Q: The target is coiled-coil-helix-coiled-coil-helix domain-containing protein 7 from hard ticks (Ixodidae): MMTGASSTRTQSFENAAEQRNNNPCFKEQKLSMKCLEDNGYDYDKCQAYFANFKACKGFWLAIVKDRRRKGIHPAMPPLEERDSIKQEYLKQEAQRRRSGGRPGS

The starting binder is an antibody Fv: VH: QVQLVQSGAEVKKPGASVKVSCKASGYTFTKYLINWMRQAPGQGLEWMGWINPKTGRTTYADKFQGRVTFTLDTSISTAYMELSRLRSDDTAVYYCARLNLKLDSGIYGLDIWGQGTLVTVSS VL: DVVMTQSPLSLPVTLGQPASISCRSSQSIEDIHFGIVLHWYLQKPGQSPQLLIYLVSNRFSGVPDRFSGSGSGTDFTLKISRVEAEDVGVYYCMQDLQFLITFGQGTKLEIK

Here is the predicted structure of the unmutated complex.
């Protein structure tokens, strides 16, 4: 009885940094959930936040797939590399748009 | 200890209203949606809707829209369900339960239920 | 409107034998935040329902490991590897996509 009560309240709240490391979209997910809480769990009012969370997940999935294809370990980039990887992608995306090129056909 | 305690059994006539209370203890009342379900004798569970104790917002299942009202008294951590224009087929055990969906805790679902309140509508 | 369909509705089982309960949703119940929002509850005779399995396959605290959940798409299964006398009751699957709840009809498990 007493051990069950102890185990239900503890471990997940002590490791915010680990949660961010394990989930590269943790901030986007929390913002999306906060929108739901603030709007009485009305999914229709929060579509922009859902789209942002989806976009974040899609980006990191593509990064992981590319790193696996290239044999890079770990496939999910460490926390300290994520900002630079994101900025490099945004640079390449801006370059492609300025040259008028279409994504690879 | 975490619990939801409901008001006692009720006997009502057709056309009347009933108000069932659900008092929370052992946790922060405003952090979880309170869901209401009912179960007619020998039948399955039927969802009636929820109330958000933080905001007072409600959602009602279509079947009960217009007949059910959820309210709160946050000063005593209590949720209420009122069902009006009662019919004999409203005879059921009525349950409250909290919805736990804390991503950080790794728990999801209706993890704490009240003991149930029998409402009998006799024609 | 998501309809949850259980089978069988009545499940007599010999003590010590396995049991399997099927649940099917009428449409996808995949939530953007939580994945597939399919859960299982047990209502023992004379008691309130209690959470057994959440998000398809996660056992709730205190639930014995003889209980397991699985499934994908719209088809889900609860299994009990060896039924014990304390497992008697009615089992419900539940979905809560967008926090709009529907329950299956229930499966009554009895010892024969």
């Amino acid at each position: 009885m007493m051990t069950g009560a102890s185990s239900t309240r503890t471990q997940s709240f002590e490791n915010a940094a680990e949660q961010r490391n394990n989930n590269p979209c943790f901030k986007e997910q929390k913002l999306s959930m906060k929108c739901l809480e603030d709007n009485g769990y009305d999914y229709d009012k929060c579509q922009a936040y859902f789209a942002n969370f989806k976009a974040c997940k899609g980006f990191w999935l593509a990064i992981v797939k590319d790193r696996r294809r290239k044999g890079i370990h770990p496939a999910m980039p460490p926390l300290e590399e994520r900002d630079s990887i994101k900025q490099e992608y945004l640079k390449q995306e801006a370059q492609r748009r300025r040259s008028g090129g279409r994504p690879g056909s | 200890q975490v619990q939801l305690v409901q008001s006692g059994a009720e006997v009502k006539k057709p056309g009347a209203s009933v108000k069932v209370s659900c008092k929370a203890s052992g946790y922060t009342f405003t952090k979880y949606l309170i869901n209401w379900m009912r179960q007619a004798p020998g039948q399955g569970l039927e969802w009636m809707g929820w109330i958000n104790p933080k905001t007072g917002r409600t959602t009602y299942a279509d079947k009960f829209q217009g007949r059910v009202t959820f309210t709160l008294d946050t000063s005593i951590s209590t949720a209420y369900m009122e069902l009006s224009r009662l019919r004999s087929d409203d005879t059921a055990v009525y349950y409250c339960a909290r919805l736990n969906l804390k991503l950080d805790s790794g728990i999801y679902g209706l993890d704490i239920w009240g003991q149930g309140t029998l409402v009998t509508v006799s024609s | 409107d998501v309809v949850m369909t259980q089978s069988p509705l009545s499940l007599p089982v010999t003590l010590g034998q396995p049991a399997s309960i099927s649940c099917r949703s009428s449409q996808s119940i995949e939530d953007i935040h939580f994945g597939i929002v399919l859960h299982w509850y047990l209502q023992k005779p004379g008691q309130s329902p209690q959470l057994l399995i959440y998000l398809v396959s996660n056992r709730f605290s205190g639930v014995p490991d003889r209980f397991s959940g699985s499934g994908s798409g719209t088809d889900f299964t609860l299994k009990i590897s060896r039924v014990e006398a304390e497992d008697v009751g009615v089992y419900y699957c539940m979905q809560d996509l967008q926090f709009l709840i529907t329950f299956g009809q229930g499966t009554k498990l009895e010892i024969k």

Where do they meet?

A: On a mostly helical surface, with a loop carrying target G40 and Y41. VH L33, VH W50, VH L101 and VL F99 gather around target Y41, while CDR-L1 lies against target M33, F50 and F53. Numbering is sequential along each chain, and antibody residues are marked VH or VL. All structures and binding effects here come from computation, not measurement.

Q: The first trial pairs VH D104E with VL F34I. Should I worry that this might wreck binding?

A: Yes, binding is predicted to worsen, so the starting design remains the baseline, the best so far. VH D104 in CDR-H3 forms a salt bridge with target K30, and VL F34 in CDR-L1 rests against target M33. The mutations lengthen the acid and remove the aromatic ring. The variant cannot be placed reliably on the target, and neither mutation can be blamed alone.

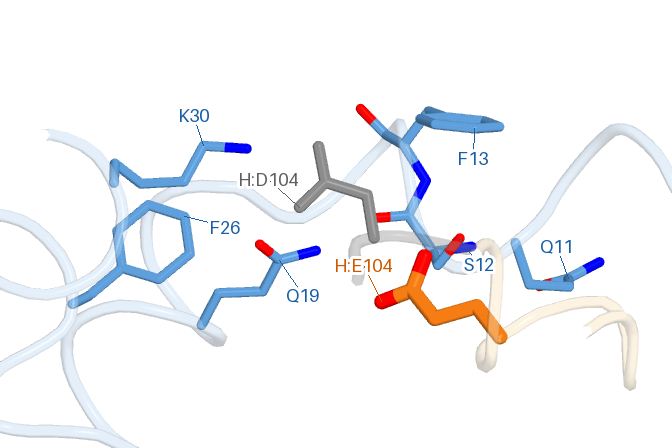
VH D104E laid onto the baseline pose near target F26 and K30, with the old side chain gray, the new one orange and target residues blue. Throughout, dashed lines are the polar contacts of just the one model drawn; the text counts only contacts that most of the models share.

Q: VH W50F with VL F99Y would impair recognition. True?

A: Not true; predicted recognition stays steady, and the baseline stands. The smaller ring at VH 50 in CDR-H2 loses its contact with target Y41, while tyrosine at VL 99 in CDR-L3 preserves the packing against target Y41 and Y43. Elsewhere, VH L103 gains target M33 and VL I32 loses target K54, so gains and losses may cancel.

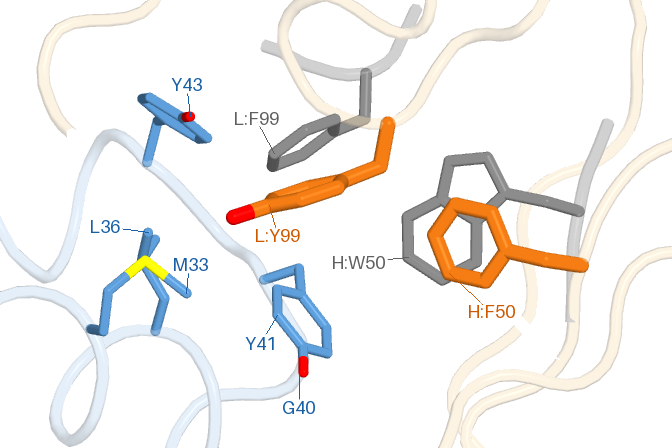
VH W50F and VL F99Y around target Y41 and Y43.

Q: Is the variant with VH W50Y and VL I32W worse at binding than the baseline?

A: Yes, it is predicted to be worse, and both mutations are dropped. VH W50 touches target Y41, while VL I32 in CDR-L1 sits against target F50 and K54, with a backbone hydrogen bond to target K57. Tryptophan may be too bulky at VL 32, but the paired mutations and the lack of a dependable pose leave that uncertain.

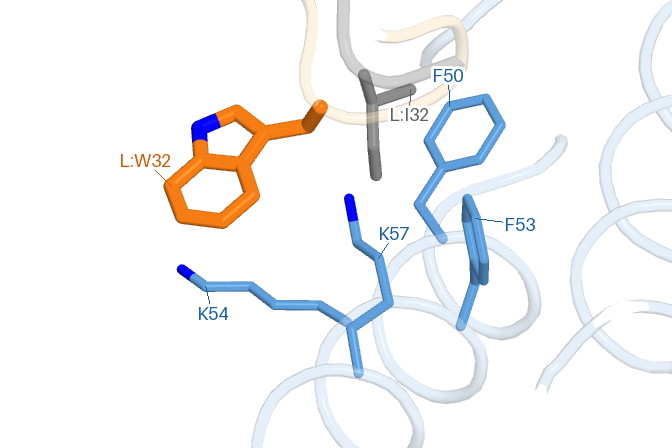
VL I32W beside target F50, F53, K54 and K57.

Q: If the baseline acquires VH W50T alone, which way does binding move?

A: Probably nowhere; the prediction stays flat, so the mutation is not kept. Small, polar threonine gives up the ring's contact with target Y41, the antibody shifts, and VH L103 reaches target M33. The large ring appears dispensable.

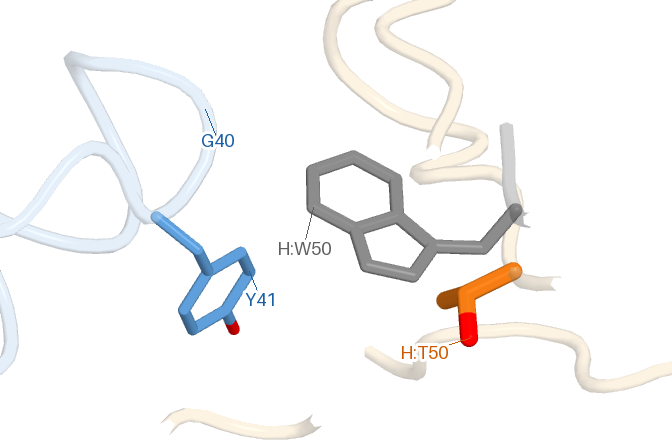
VH W50T near target G40 and Y41.

Q: Is the VL F99G variant a stronger binder than the baseline?

A: No, it is computed to be equivalent, and the baseline stays. Glycine has no side chain to lay against target Y41 and Y43, and only grazes the latter. As the pose adjusts, VH L103 again meets target M33, which may compensate.

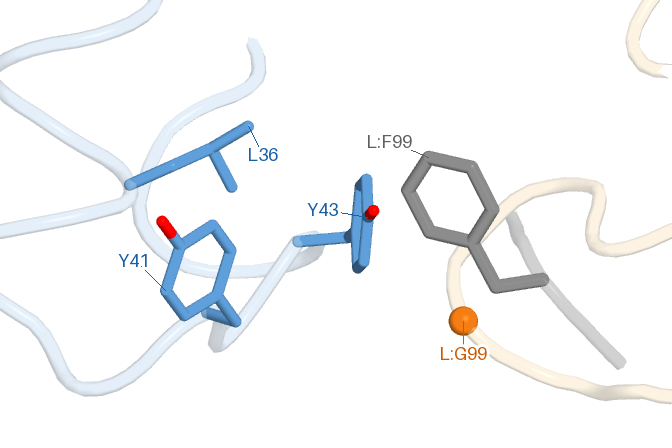
VL F99G with target L36, Y41 and Y43.

Q: Does the VL S61Q variant still hold onto the target as well as before?

A: Yes, just as well in the model, though it is not adopted. Neither serine nor the longer glutamine at this CDR-L2 position makes lasting contact with the target, which fits a neutral result even though the pose moves.

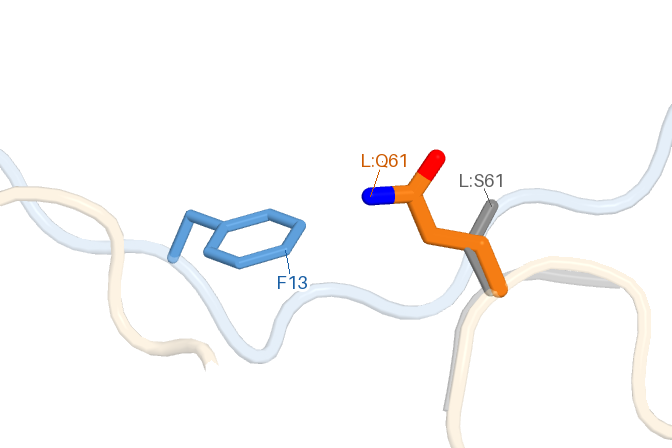
VL S61Q and target F13, with the old binder laid onto the new pose.

Q: I'm worried that VH D104N with VL I32L might wreck binding. Should I be?

A: No, the pair is predicted to enhance it and becomes the baseline. Neutral VH N104 gives up the salt bridge with target K30. VL L32 keeps isoleucine's contacts and adds target F53, while VL D31 loses its hydrogen bond to target Y43. Leucine branches farther from the backbone and may fit the aromatic patch better, but this trial cannot divide the credit.

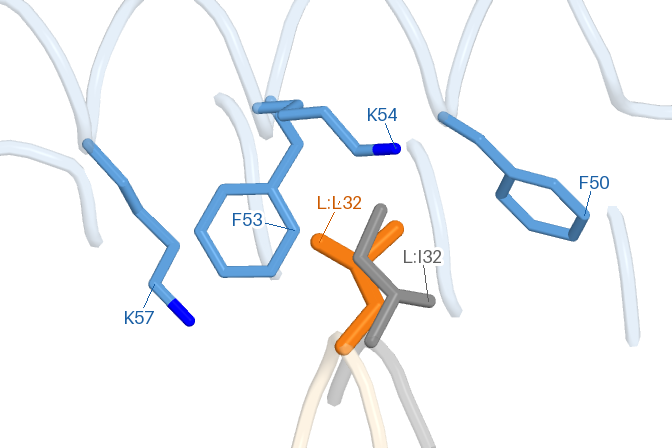
VL I32L among target F50, F53, K54 and K57.

Q: VL Q98M would impair recognition. True?

A: Not true; modelled recognition holds steady, and glutamine stays. Both side chains lie against target Y43 from CDR-L3, so a more hydrophobic one seems to add little. The pose shifts, parting VH W50 from target Y41 and VH R57 from target G40.

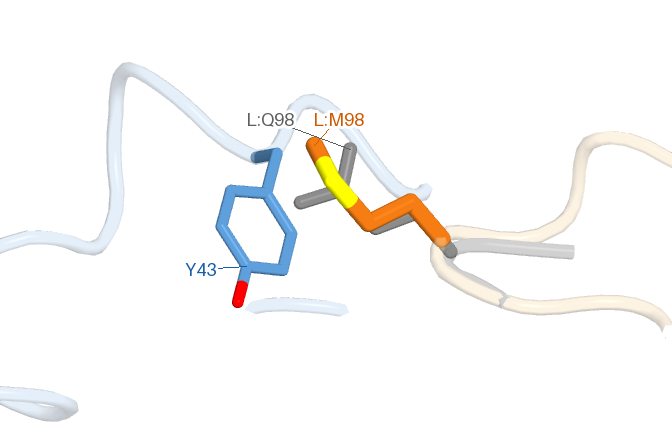
VL Q98M beside target Y43.

Q: Does the VL F99L variant bind worse than the baseline?

A: No, it is predicted to bind better, and it is carried forward. Leucine contacts target Y41 and Y43 just as phenylalanine does, so the contacts alone do not explain the gain. Since tyrosine and glycine are neutral on the earlier baseline, a compact hydrophobic side chain may let the antibody resettle without sacrificing packing.

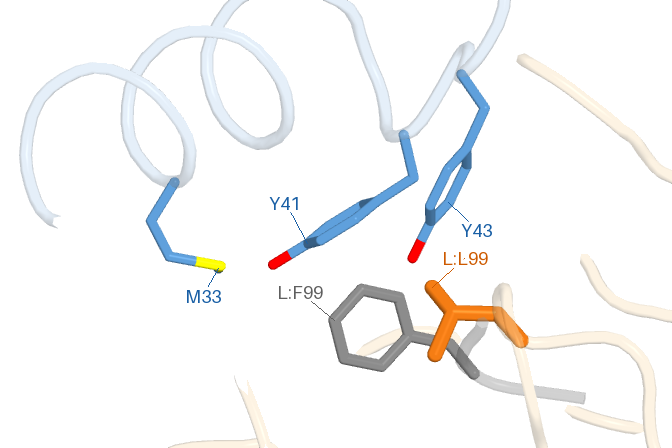
VL F99L with target M33, Y41 and Y43.

Q: Suppose the baseline acquires VL H33I. Where does binding go?

A: Most likely nowhere; the prediction is level, and histidine stays. VL H33 in CDR-L1 hydrogen-bonds to target S32 and nestles among target S32, M33, F50 and F53. Isoleucine retains the packing but loses that bond. Its backbone hydrogen bond to target Q29, and a restored bond from VL D31 to target Y43, may make up the difference.

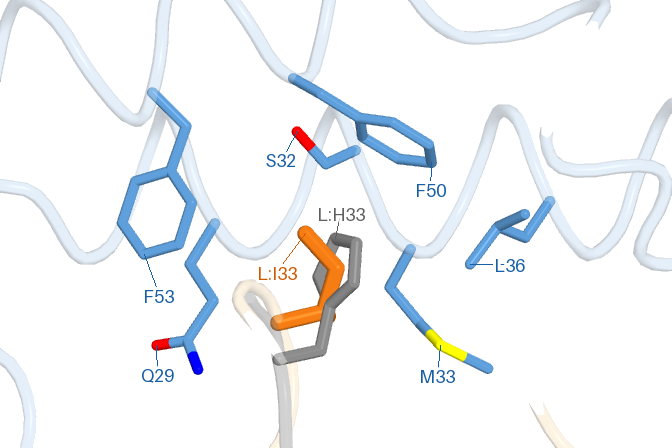
VL H33I among target Q29, S32, M33, F50 and F53.

Q: Does VL H33F make a stronger binder than the baseline?

A: No, the prediction is weaker, so it is set aside. Phenylalanine keeps the same packing partners and adds target L36, but cannot hydrogen-bond to target S32. Isoleucine loses that bond without penalty, so the likelier problem is a larger ring that moves the antibody without polar compensation.

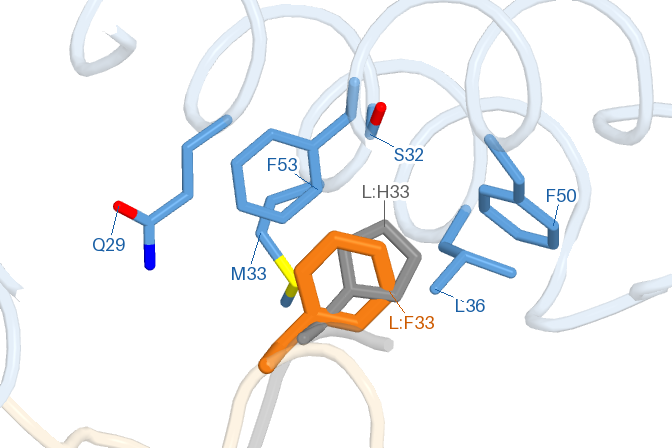
VL H33F among target S32, M33, L36, F50 and F53.

Q: Does the VH L101N variant still hold on as well as before?

A: Yes, and even better by the computation, making it the new baseline. In CDR-H3, leucine's nonpolar contact with target Y41 becomes a hydrogen bond from asparagine. In the shifted pose, VH K102 forms a salt bridge with target E37, and VH L103 meets target Q29. VH R57 trades a salt bridge with target D42 for a hydrogen bond to the backbone of target Y41. The gain may reflect this whole rearranged network.

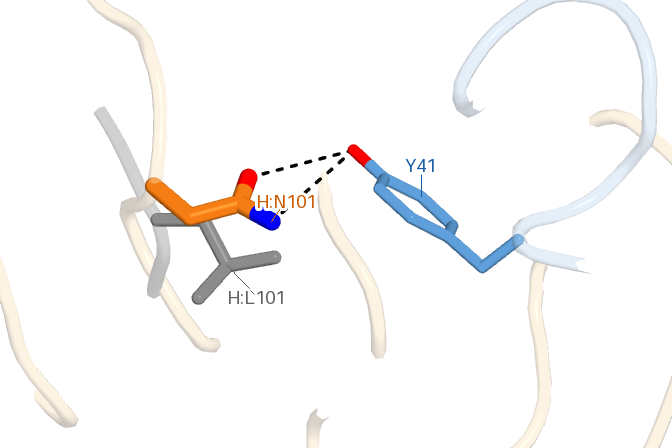
VH L101N beside target Y41.

Q: Should I worry about combining VH G106M with VL L32Q?

A: Yes, binding is expected to worsen, and neither is kept. VH G106 in CDR-H3 only brushes target S12 and F13, whereas methionine rests against target E14. VL Q32 keeps target F50 and makes a backbone hydrogen bond to target K57, but loses leucine's packing with target F53 and K54. A polar amide may suit that patch poorly, although either mutation could be responsible.

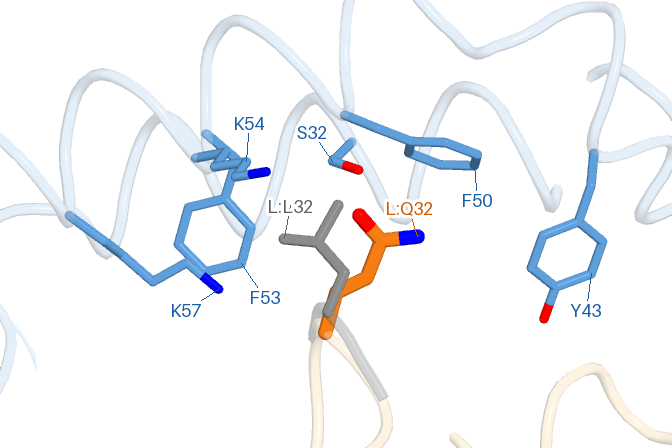
VL L32Q near target F50, F53, K54 and K57.

Q: Restoring the acid with VH N104D would impair recognition. True?

A: Not true; predicted recognition is about the same, and asparagine remains. Neither residue holds a stable target contact here, so the salt bridge with target K30 does not return. This hints that VL I32L drives the earlier paired gain, though the baseline has since changed.

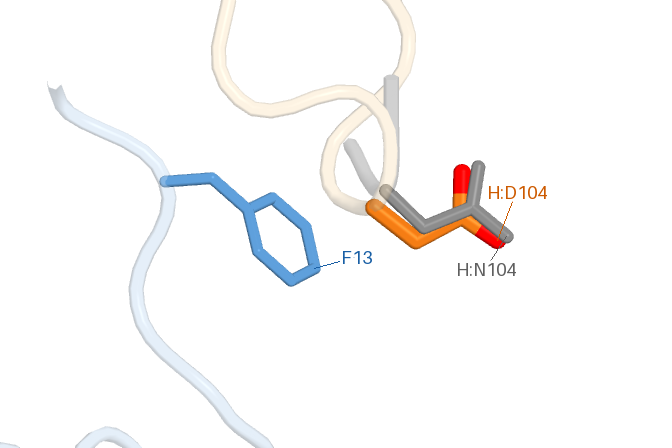
VH N104D with target F13.

Q: Is the VH L33F variant worse at binding than the baseline?

A: Yes, worse in the prediction, so leucine stays. Either side chain at this CDR-H1 position touches target Y41, but the larger ring shifts the pose. VH R57 regains its salt bridge with target D42 and loses its hydrogen bonds to the backbone of target G40 and Y41, apparently a poor exchange.

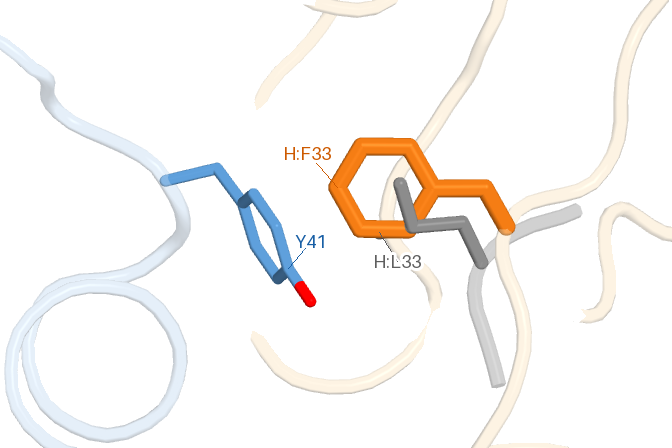
VH L33F beside target Y41.

Q: Which design is best overall?

A: The one carrying VH L101N, VH D104N, VL I32L and VL F99L: VH: QVQLVQSGAEVKKPGASVKVSCKASGYTFTKYLINWMRQAPGQGLEWMGWINPKTGRTTYADKFQGRVTFTLDTSISTAYMELSRLRSDDTAVYYCARLNNKLNSGIYGLDIWGQGTLVTVSS VL: DVVMTQSPLSLPVTLGQPASISCRSSQSIEDLHFGIVLHWYLQKPGQSPQLLIYLVSNRFSGVPDRFSGSGSGTDFTLKISRVEAEDVGVYYCMQDLQLLITFGQGTKLEIK

It is predicted to bind far better than the start, with moderate confidence in the modelled interface.

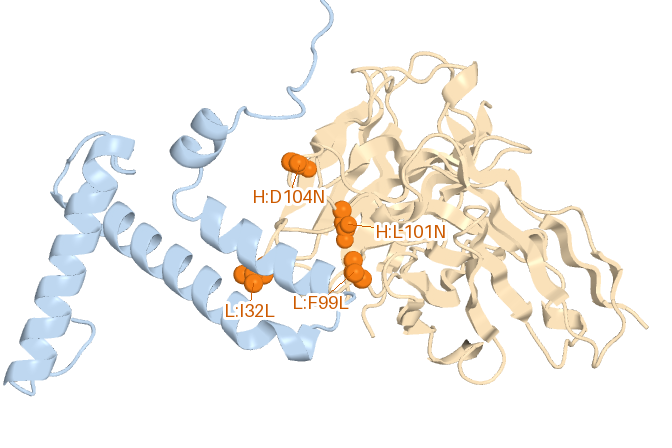
The whole final complex, with the target pale blue, the binder pale orange and side chains that differ from the start as orange spheres.

Q: What does this target want from a binder?

A: On the helical patch around target M33, F50 and F53, the predictions favor moderately sized side chains that pack well: leucine at VL 32 and histidine or isoleucine at VL 33, with VL F34 and VH L103 against target M33. Around target Y41, they favor leucines at VH 33 and VL 99 and a hydrogen-bonding asparagine at VH 101. VH R57 bonds to the target loop's backbone, while VH K54 and VH K102 pair with target D38 and E37, though none of these is varied.

VH 50, VL 61 and VL 98 appear tolerant, and VH 104 accepts asparagine or aspartate. The predictions disfavor phenylalanine at VH 33 or VL 33 and, less certainly, bulky or polar replacements at VL 32 and the pairing of VH D104E with VL F34I. Overall, they favor close fit and well-placed hydrogen bonds over added bulk.